User: My target is the protein component of bacterial ribonuclease P: MNTENEAEDRRLRRTERLLDGRDYRRVSRKGRRLTSRGFVMLVSPSRETETEQGPQAARLGMSASRRVGNAVTRNRVKRQIREWYRAEKHIIPGGKDYVLIVRRPAAGMSSGEIRQMLSRLIDQMSAKSQAGAVSRR
My starting nanobody is: EVQLVESGGGLVQTGDSLRLSCAASGSTFSFHVMAWFRQAPGKQRELVARVSLDGDTTYADFAKVRFTISRDTAKQTVYLQMSSLRPEDTAVYYCAVRNGNSVYWGQGTQVTVSS

Folding the sequences together gives this model.
């Protein structure tokens, strides 16, 4: 019963996963919303106070309802998301919790299309935060 | 090897301002998070502020009004502008950065605020 989860676990470390239902609810309720075709990403600062162990890593949670497709389809899209996340870690901001919600259009997308739509979400986040971070003297 | 060089600490009077700088070298990629922590005598090290790769910031409650964190990603440098300093702000201030699972710390710079 754990074979699929074990394969997915080997692609992302436990410290990179958003596992607690309360964290999902917090990010889903308060998170900044970003969209692309087939995906919604909700982003919130990590809730844990930073400790002597330093600034916190990014954590990713995923949600795909039955409306996206059957279990095989949903797990395929989730696997592509994890592969994208691992490959793009160097540009994904840390100190944040992410909930990535899969919508129906993603079910028919190729791996390349999925990666393109996910990267558009990161681009939106960087552009807006950079504009908002321009300081005055 | 990643190296962090902190500067800007010193002795100041209550009400003064200071700007801390921390330049990171030895990395060809941008850090996911850059942050300032502090440790006062007899206390545990605590977050002052952090700034994520996208420029988004988070502050400890005591820092929200008086301190401003910023980063220059091209120079891999993080700053902490401290204003309206109080004796309670006396501490060693540490720069810290994260790249994936690796966290790197600076040596610390002393900030002393006299009455």
């Amino acid at each position: 019963m754990n074979t699929e989860n074990e394969a997915e676990d080997r692609r992302l470390r436990r410290t990179e996963r958003l596992l607690d239902g309360r964290d999902y609810r917090r990010v889903s309720r308060k998170g900044r919303r970003l969209t692309s075709r087939g995906f919604v990403m909700l982003v919130s600062p990590s809730r844990e106070t930073e400790t002597e162990q330093g600034p916190q890593a990014a954590r990713l949670g995923m949600s795909a309802s039955r409306r996206v497709g059957n279990a095989v389809t949903r797990n395929r899209v989730k696997r592509q998301i994890r592969e994208w996340y691992r490959a793009e870690k160097h540009i994904i901001p840390g100190g944040k919790d992410y909930v990535l919600i899969v919508r129906r259009p993603a079910a028919g997308m190729s791996s390349g299309e999925i990666r393109q739509m996910l990267s558009r979400l990161i681009d939106q986040m960087s552009a807006k935060s950079q504009a908002g971070a321009v300081s005055r003297r | 090897e990643v190296q962090l060089v902190e500067s800007g600490g010193g002795l100041v009077q209550t009400g003064d301002s200071l700007r801390l700088s921390c330049a990171a070298s030895g990395s060809t990629f941008s850090f996911h998070v850059m942050a300032w922590f502090r440790q006062a005598p007899g206390k545990q090290r605590e977050l002052v502020a952090r700034v994520s790769l996208d420029g988004d910031t988070t502050y400890a409650d005591f820092a929200k009004v008086r301190f401003t964190i910023s980063r220059d990603t091209a120079k891999q440098t993080v700053y902490l502008q401290m204003s309206s300093l109080r004796p309670e702000d006396t501490a060693v201030y540490y720069c810290a950065v994260r790249n994936g699972n690796s966290v790197y710390w600076g040596q610390g710079t002393q900030v002393t605020v006299s009455s």
How does it sit on the target?

Advisor: All structures and binding effects here are predictions from computer models, not measurements. Numbering is sequential along each chain, with no antibody scheme.

The binder mainly grips two target loops. Its V33, A35, F37, A96 and R98 surround target P55. Along the other loop, binder H32, S52 and R50 hydrogen-bond to the backbone at target G94 and G95, while binder L53 and D54 rest against target P93. Binder D54 and D56 both form salt bridges with target K96.

User: Is binding lower or higher after H to Q at position 32 and D to G at position 56?

Advisor: Much higher, by prediction, so this becomes the parent sequence. In CDR1, Q32 keeps the histidine's contacts with target K89, H90 and G94. In CDR2, G56 gives up a salt bridge to target K96, while binder F29 gains contact with target H90. That bridge appears dispensable, but the contacts don't explain so large a gain.

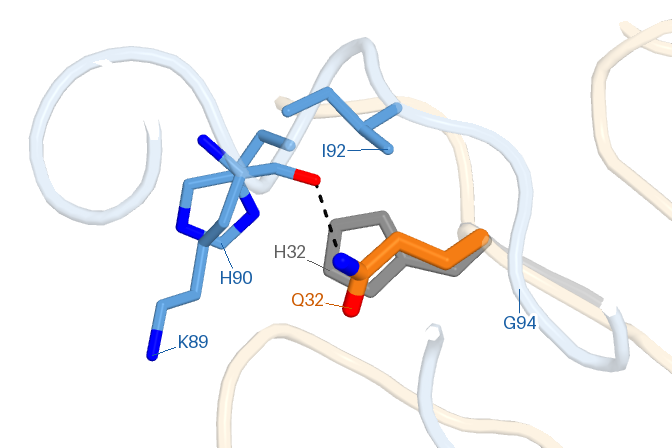
H to Q at position 32 beside target K89, H90 and G94, with the old side chain gray, the new one orange and target residues blue. Throughout, dashed lines are the polar contacts of just the one model drawn; the text follows the consensus of the predictions, so the two can differ.

User: Are R to K at position 98 and N to Y at position 101 likely to hurt the interaction?

Advisor: Yes, they likely hurt it badly, and neither is kept. In CDR3, R98 hydrogen-bonds to the backbone of target P55 and lies along P55, Q56 and A57, whereas lysine keeps only the A57 contact. Binder Y101 still reaches target R13 and K89, so losing arginine's longer reach and broad tip is the likelier cause.

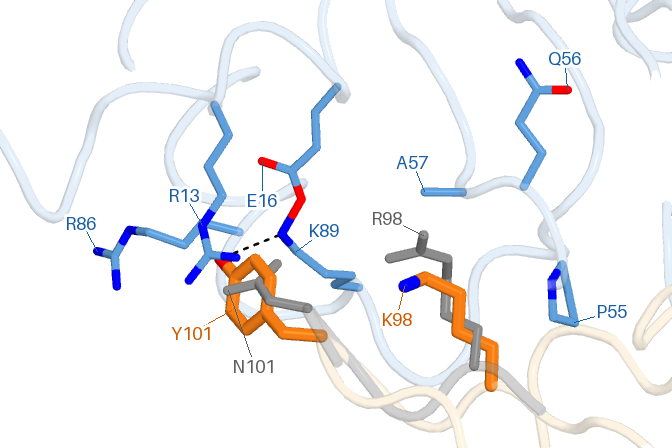
R to K at position 98 and N to Y at position 101, with target R13, P55, A57 and K89.

User: Do D to I at position 54 and T to R at position 58 make a better or a worse binder?

Advisor: A far worse one is predicted, so the parent sequence stays. Isoleucine cannot replace the salt bridge from binder D54 to target K96, while T58, also in CDR2, only grazes target P45. The variant has no reliable modelled placement, so blaming the lost charge is an inference.

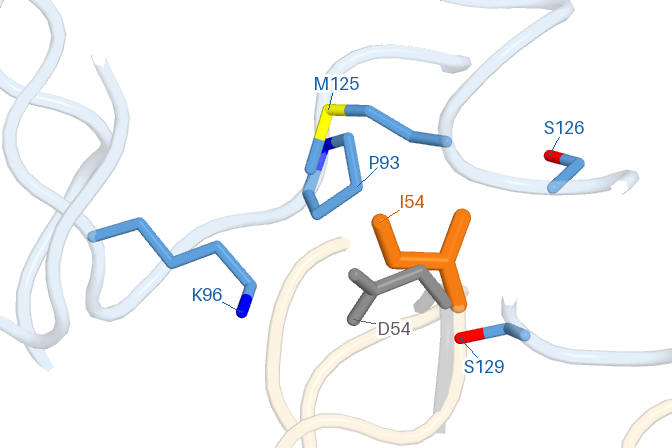
D to I at position 54, overlaid on the parent's pose near target P93, K96 and M125.

User: For tighter binding, is it worth synthesizing F to S at position 29, S to R at position 30 and T to S at position 58?

Advisor: Yes, predicted binding improves, and all three carry forward. In CDR1, S29 loses phenylalanine's contact with target H90, and R30 only brushes target H90 and I91. Binder S58 stays peripheral. A salt bridge appears between framework R45 and target E52, which may help, though no single mutation can be credited.

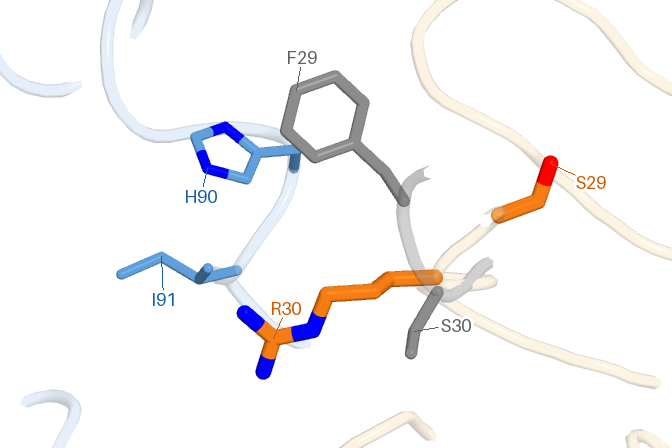
F to S at position 29 and S to R at position 30, with target H90 and I91.

User: Does binding rise or fall with L to F at position 53, D to G at position 54 and S to R at position 102?

Advisor: It is predicted to fall sharply, and the variant is dropped. In the parent, L53 fits against target I91 and P93, D54 pairs with target K96, and S102 has no stable partner. No dependable pose emerges, but a bulkier ring beside a missing charge could disrupt this CDR2 patch.

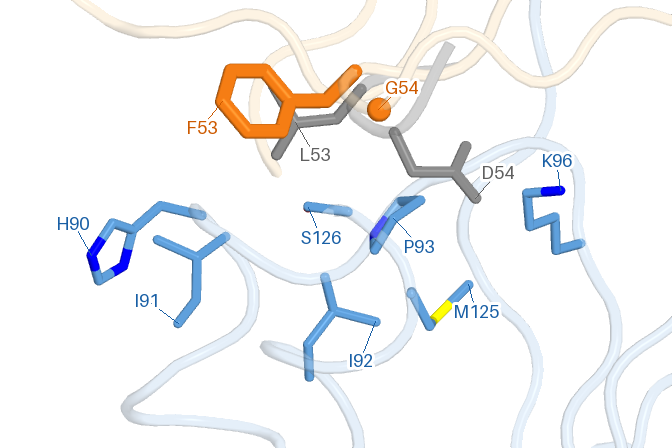
L to F at position 53 and D to G at position 54, overlaid on the parent's pose near target I91, P93 and K96.

User: Would R to I at position 30, R to I at position 50 and A to Y at position 96 harm the interaction?

Advisor: Yes, severe harm is expected, so none is retained. Isoleucine cannot make the hydrogen bonds from binder R50 to the backbone of target S46 and G95. Tyrosine may also crowd target P55, which the small A96 touches, while binder R30 has little contact to lose. These are inferences, since the variant's placement is uncertain.

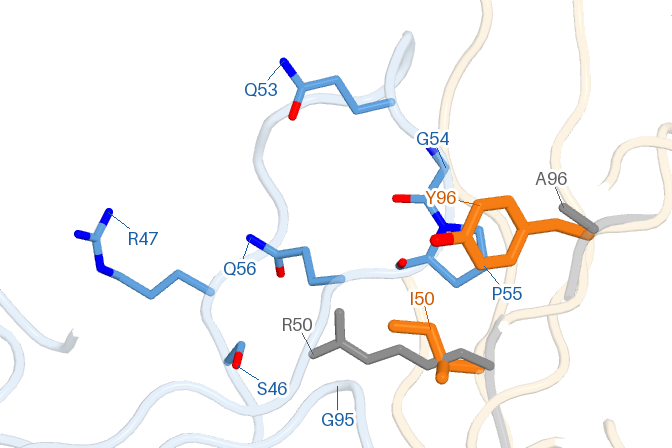
R to I at position 50 and A to Y at position 96, overlaid on the parent's pose near target S46, P55 and G95.

User: Is the binder better or worse with D to L at position 54 and V to I at position 103?

Advisor: Much worse in the model, and the parent sequence stands. The binder shifts, with L54 meeting target H90 and I91 instead of P93, M125 and K96. Binder Q32 loses its hydrogen bonds to target H90 and G94. New contacts, including binder I103 against target P55 and a salt bridge from binder R30 to target D9, apparently cannot compensate.

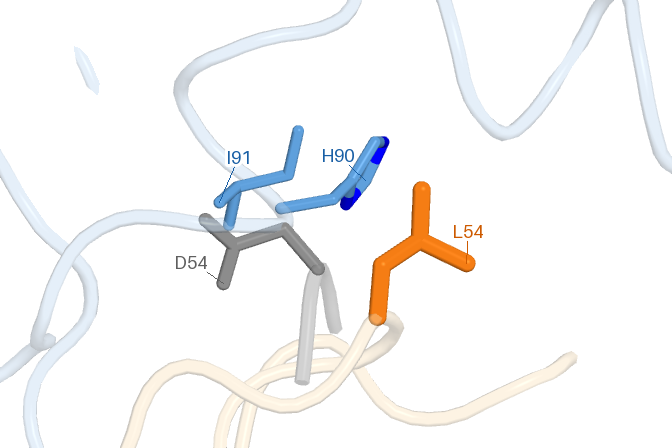
D to L at position 54 near target H90 and I91, with the parent overlaid on the variant's pose.

User: Is a variant with Q to Y at position 32 and S to A at position 52 worth making?

Advisor: No, its predicted binding is far weaker, with no settled pose, so it is set aside. Both original residues hydrogen-bond to the backbone of target G94. Alanine lacks serine's hydroxyl, and tyrosine may be too large beside target H90.

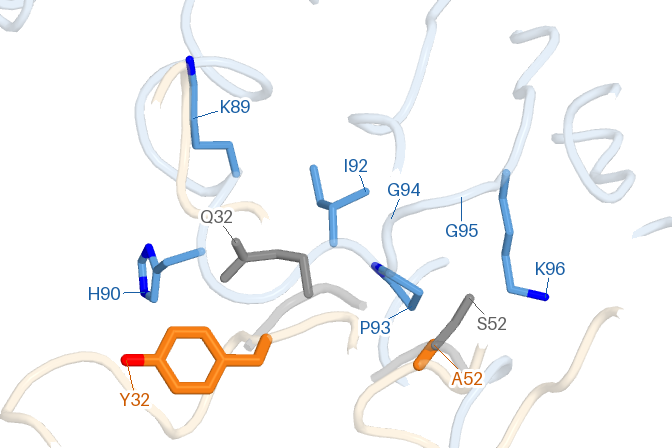
Q to Y at position 32 and S to A at position 52, overlaid on the parent's pose near target H90 and G94.

User: Is binding lower or higher when S to A at position 52 comes with S to T at position 58?

Advisor: Lower, as modelled, so both serines stay. Binder A52 loses the hydrogen bond to target G94, while T58 skims target P45 and E48 just as serine does. The bridge from binder R45 to target E52 also disappears. The missing hydroxyl is a plausible cause, though it isn't tested alone.

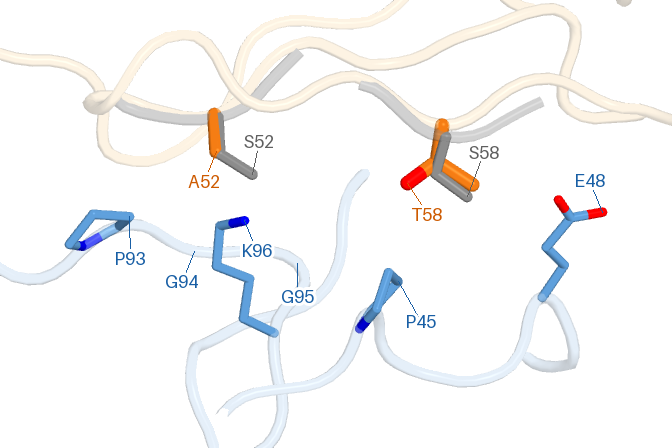
S to A at position 52 and S to T at position 58, with target P45, E48 and G94.

User: Are R to K at position 50 and R to S at position 98 likely to hurt?

Advisor: Yes, a large loss is predicted, and both arginines remain. The replacements give up hydrogen bonds to the backbone of target S46, G95 and P55, and binder Q32 loses its hold on target H90. Lysine preserves the charge, which suggests that the bonds from position 50 need arginine's length and multiple donors.

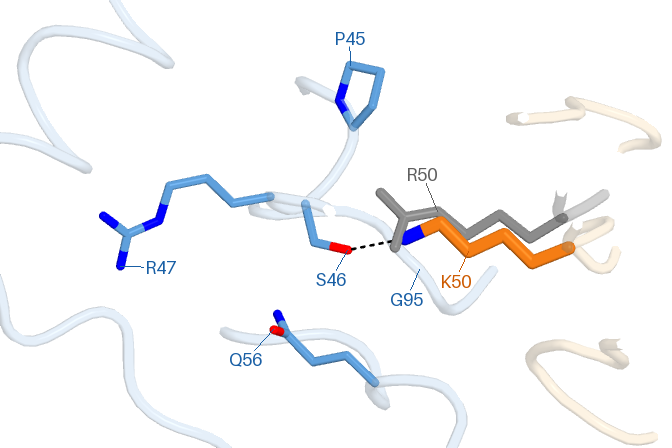
R to K at position 50, with target S46, R47 and G95.

User: Do I get a better or a worse binder from D to K at position 54, S to V at position 58 and A to I at position 96?

Advisor: A much worse one by prediction, so nothing carries forward. Lysine puts a positive charge where aspartate pairs with target K96, and isoleucine adds bulk against target P55. Binder S58 has only faint contacts to lose. Repulsion and crowding are plausible, but there is no trustworthy pose to show either.

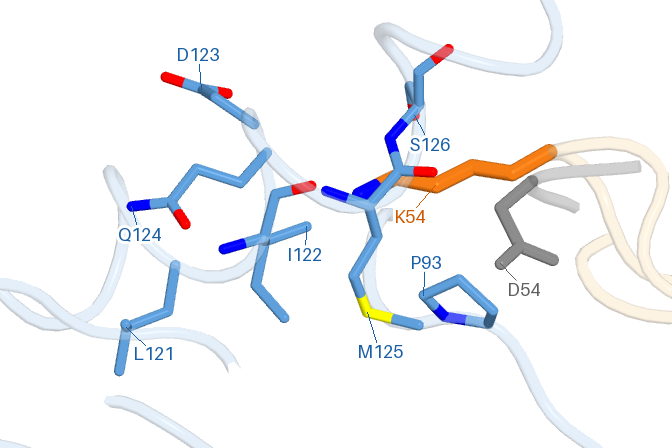
D to K at position 54, overlaid on the parent's pose near target P93 and M125.

User: Should I synthesize Y to A at position 59 with S to M at position 102 for tighter binding?

Advisor: Likely yes: computed binding improves, making this the parent sequence. Binder A59, in CDR2, only brushes target E48, as tyrosine does, and position 102 in CDR3 still lacks a steady partner. Framework Q44 gains a hydrogen bond to target E52 and binder W105 settles against that residue, while binder R45 loses its salt bridge to it. The mutated residues' own contacts don't explain the gain, which may be indirect.

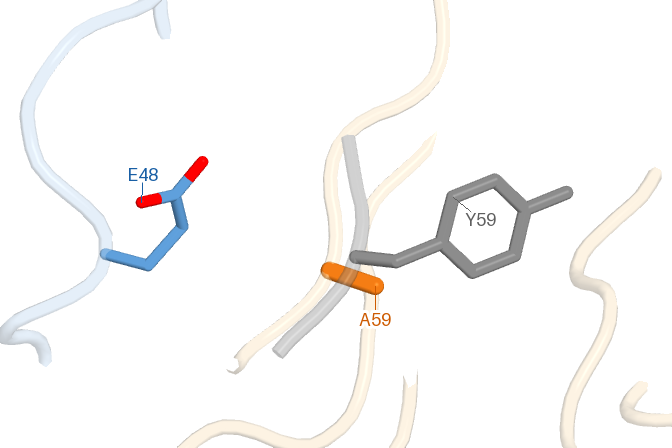
Y to A at position 59, with target E48.

User: Does binding go up or down after Q to Y at position 32 and S to I at position 58?

Advisor: Far down in the prediction, and the variant is discarded. In the parent, Q32 hydrogen-bonds to the backbone of target H90 and S58 touches target E48. As with the earlier Y32 variant, no convincing pose forms. That casts suspicion on tyrosine, although each variant carries a second mutation.

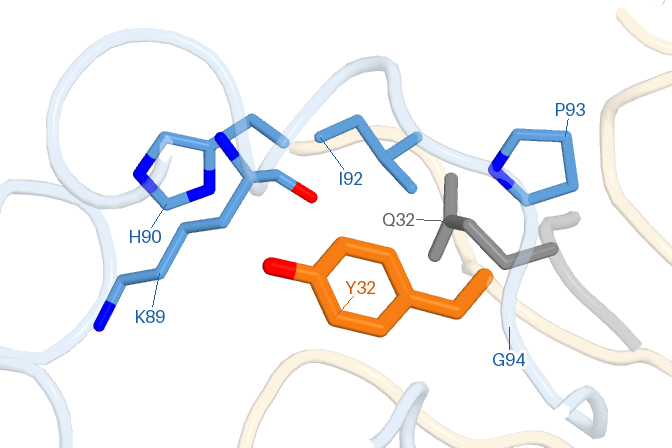
Q to Y at position 32, with target K89, H90 and G94.

User: Would the interaction suffer from A to H at position 59, R to F at position 98 and N to Q at position 101?

Advisor: Yes, it is expected to suffer greatly, so the parent sequence holds. Phenylalanine cannot donate the hydrogen bond from binder R98 to target P55, and the longer glutamine may disturb the one from binder N101 to target K89. Binder A59 hardly meets the target. With the pose unresolved, the cause stays tentative.

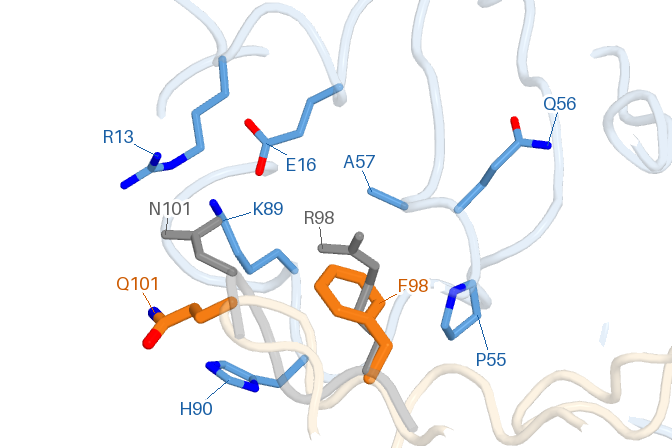
R to F at position 98 and N to Q at position 101, overlaid on the parent's pose near target R13, P55 and K89.

User: Do D to R at position 54 and G to S at position 100 improve or worsen the binder?

Advisor: They worsen predicted binding considerably and are not kept. The bridge to target K96 is gone, and the binder repositions with R54 against target H90 and I91. Binder Q32 and V33 lose contacts with target G94, while S100 stays marginal. The similar shift with leucine points to losing aspartate as the shared problem.

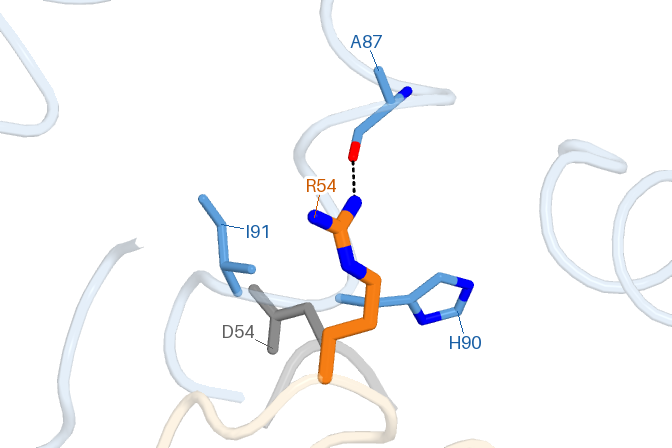
D to R at position 54 near target H90 and I91, with the parent overlaid on the variant's pose.

User: Is it worth making L to M at position 53, S to I at position 58 and G to A at position 100?

Advisor: No, it is predicted to bind worse, so the parent sequence is unchanged. Binder M53 keeps leucine's contacts with target I91 and P93, I58 trades target E48 for P45, and A100 meets target K89. However, framework Q44 and L47 lose hydrogen bonds to target E52 and E50, which may account for the decline.

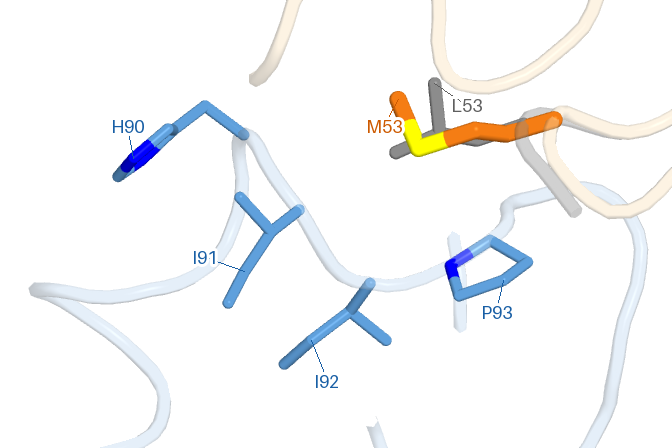
L to M at position 53, with target I91 and P93.

User: Is binding lower or higher with R to Y at position 50, L to I at position 53 and V to P at position 97?

Advisor: Far lower, as computed, and the variant is dropped without a clear pose. In this parent, R50 bonds to the backbone of target S46, R47 and G95 and pairs with target E50, a network tyrosine cannot reproduce. Isoleucine may also fit differently against target I91 and P93, and proline could distort the base of CDR3.

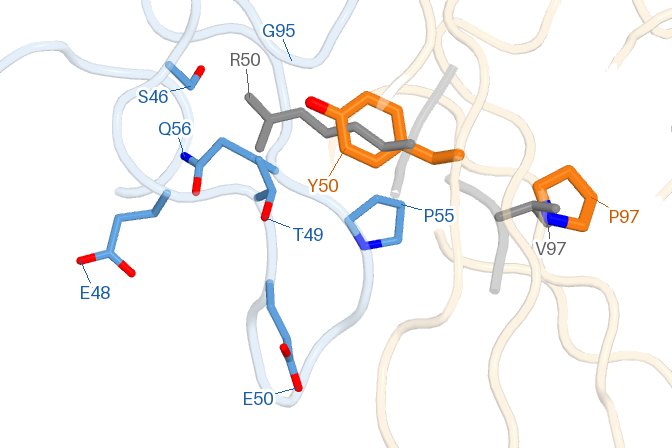
R to Y at position 50 and V to P at position 97, overlaid on the parent's pose near target S46, E50, P55 and G95.

User: Are D to I at position 54, G to Q at position 100 and V to N at position 103 likely to hurt?

Advisor: Yes, predicted binding drops steeply, and none is adopted. The variant cannot be placed reliably. Binder G100 and V103 make only glancing contacts in the parent, so the lost salt bridge from D54 to target K96 is the leading suspect.

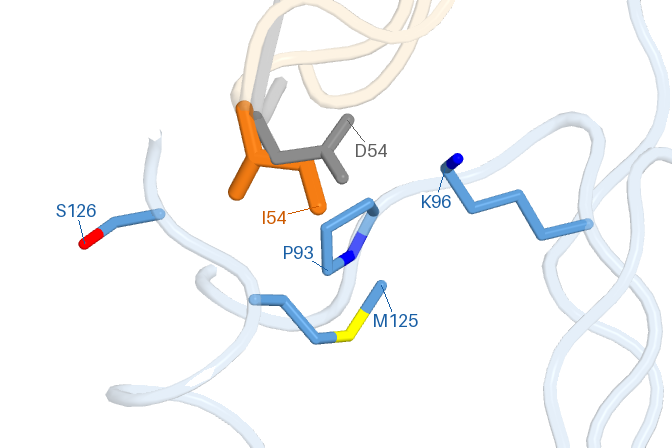
D to I at position 54, overlaid on the parent's pose near target P93, K96 and M125.

User: Which design is best overall, and what does this target want?

Advisor: The best design, predicted to bind far better than the start, is: EVQLVESGGGLVQTGDSLRLSCAASGSTSRFQVMAWFRQAPGKQRELVARVSLDGGTSAADFAKVRFTISRDTAKQTVYLQMSSLRPEDTAVYYCAVRNGNMVYWGQGTQVTVSS

It carries F to S at position 29, S to R at position 30, H to Q at position 32, D to G at position 56, T to S at position 58, Y to A at position 59 and S to M at position 102.

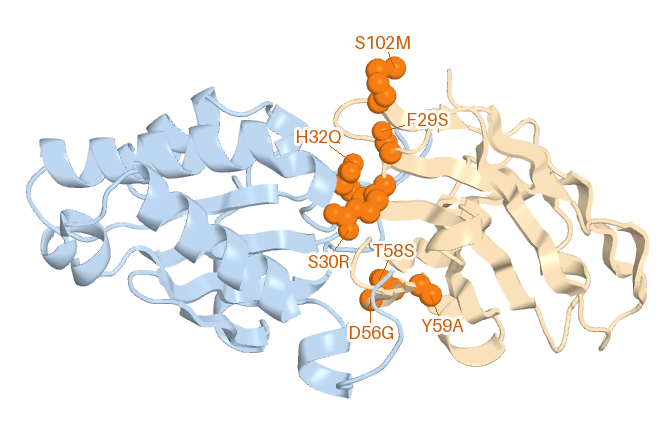
The whole final complex, with the target pale blue, the binder pale orange and side chains that differ from the start as orange spheres.

The predictions favor hydrogen-bond donors that reach the target's exposed backbone: glutamine at binder position 32, serine at 52, and arginine at 50 and 98. They favor aspartate at 54 opposite target K96, leucine at 53 against target I91 and P93, and a nonpolar pocket of binder V33, A35, F37 and a small A96 around target P55. Framework Q44, L47, K64 and W105 extend the grip along target E48 to G54.

Because the mutations come in groups, individual effects remain inferred. Still, the predictions argue against replacing binder D54, R50 or R98, even with lysine for arginine, and against tyrosine at 32 or bulk at 96. The favored variants mostly adjust the rim of the interface and preserve its central contacts.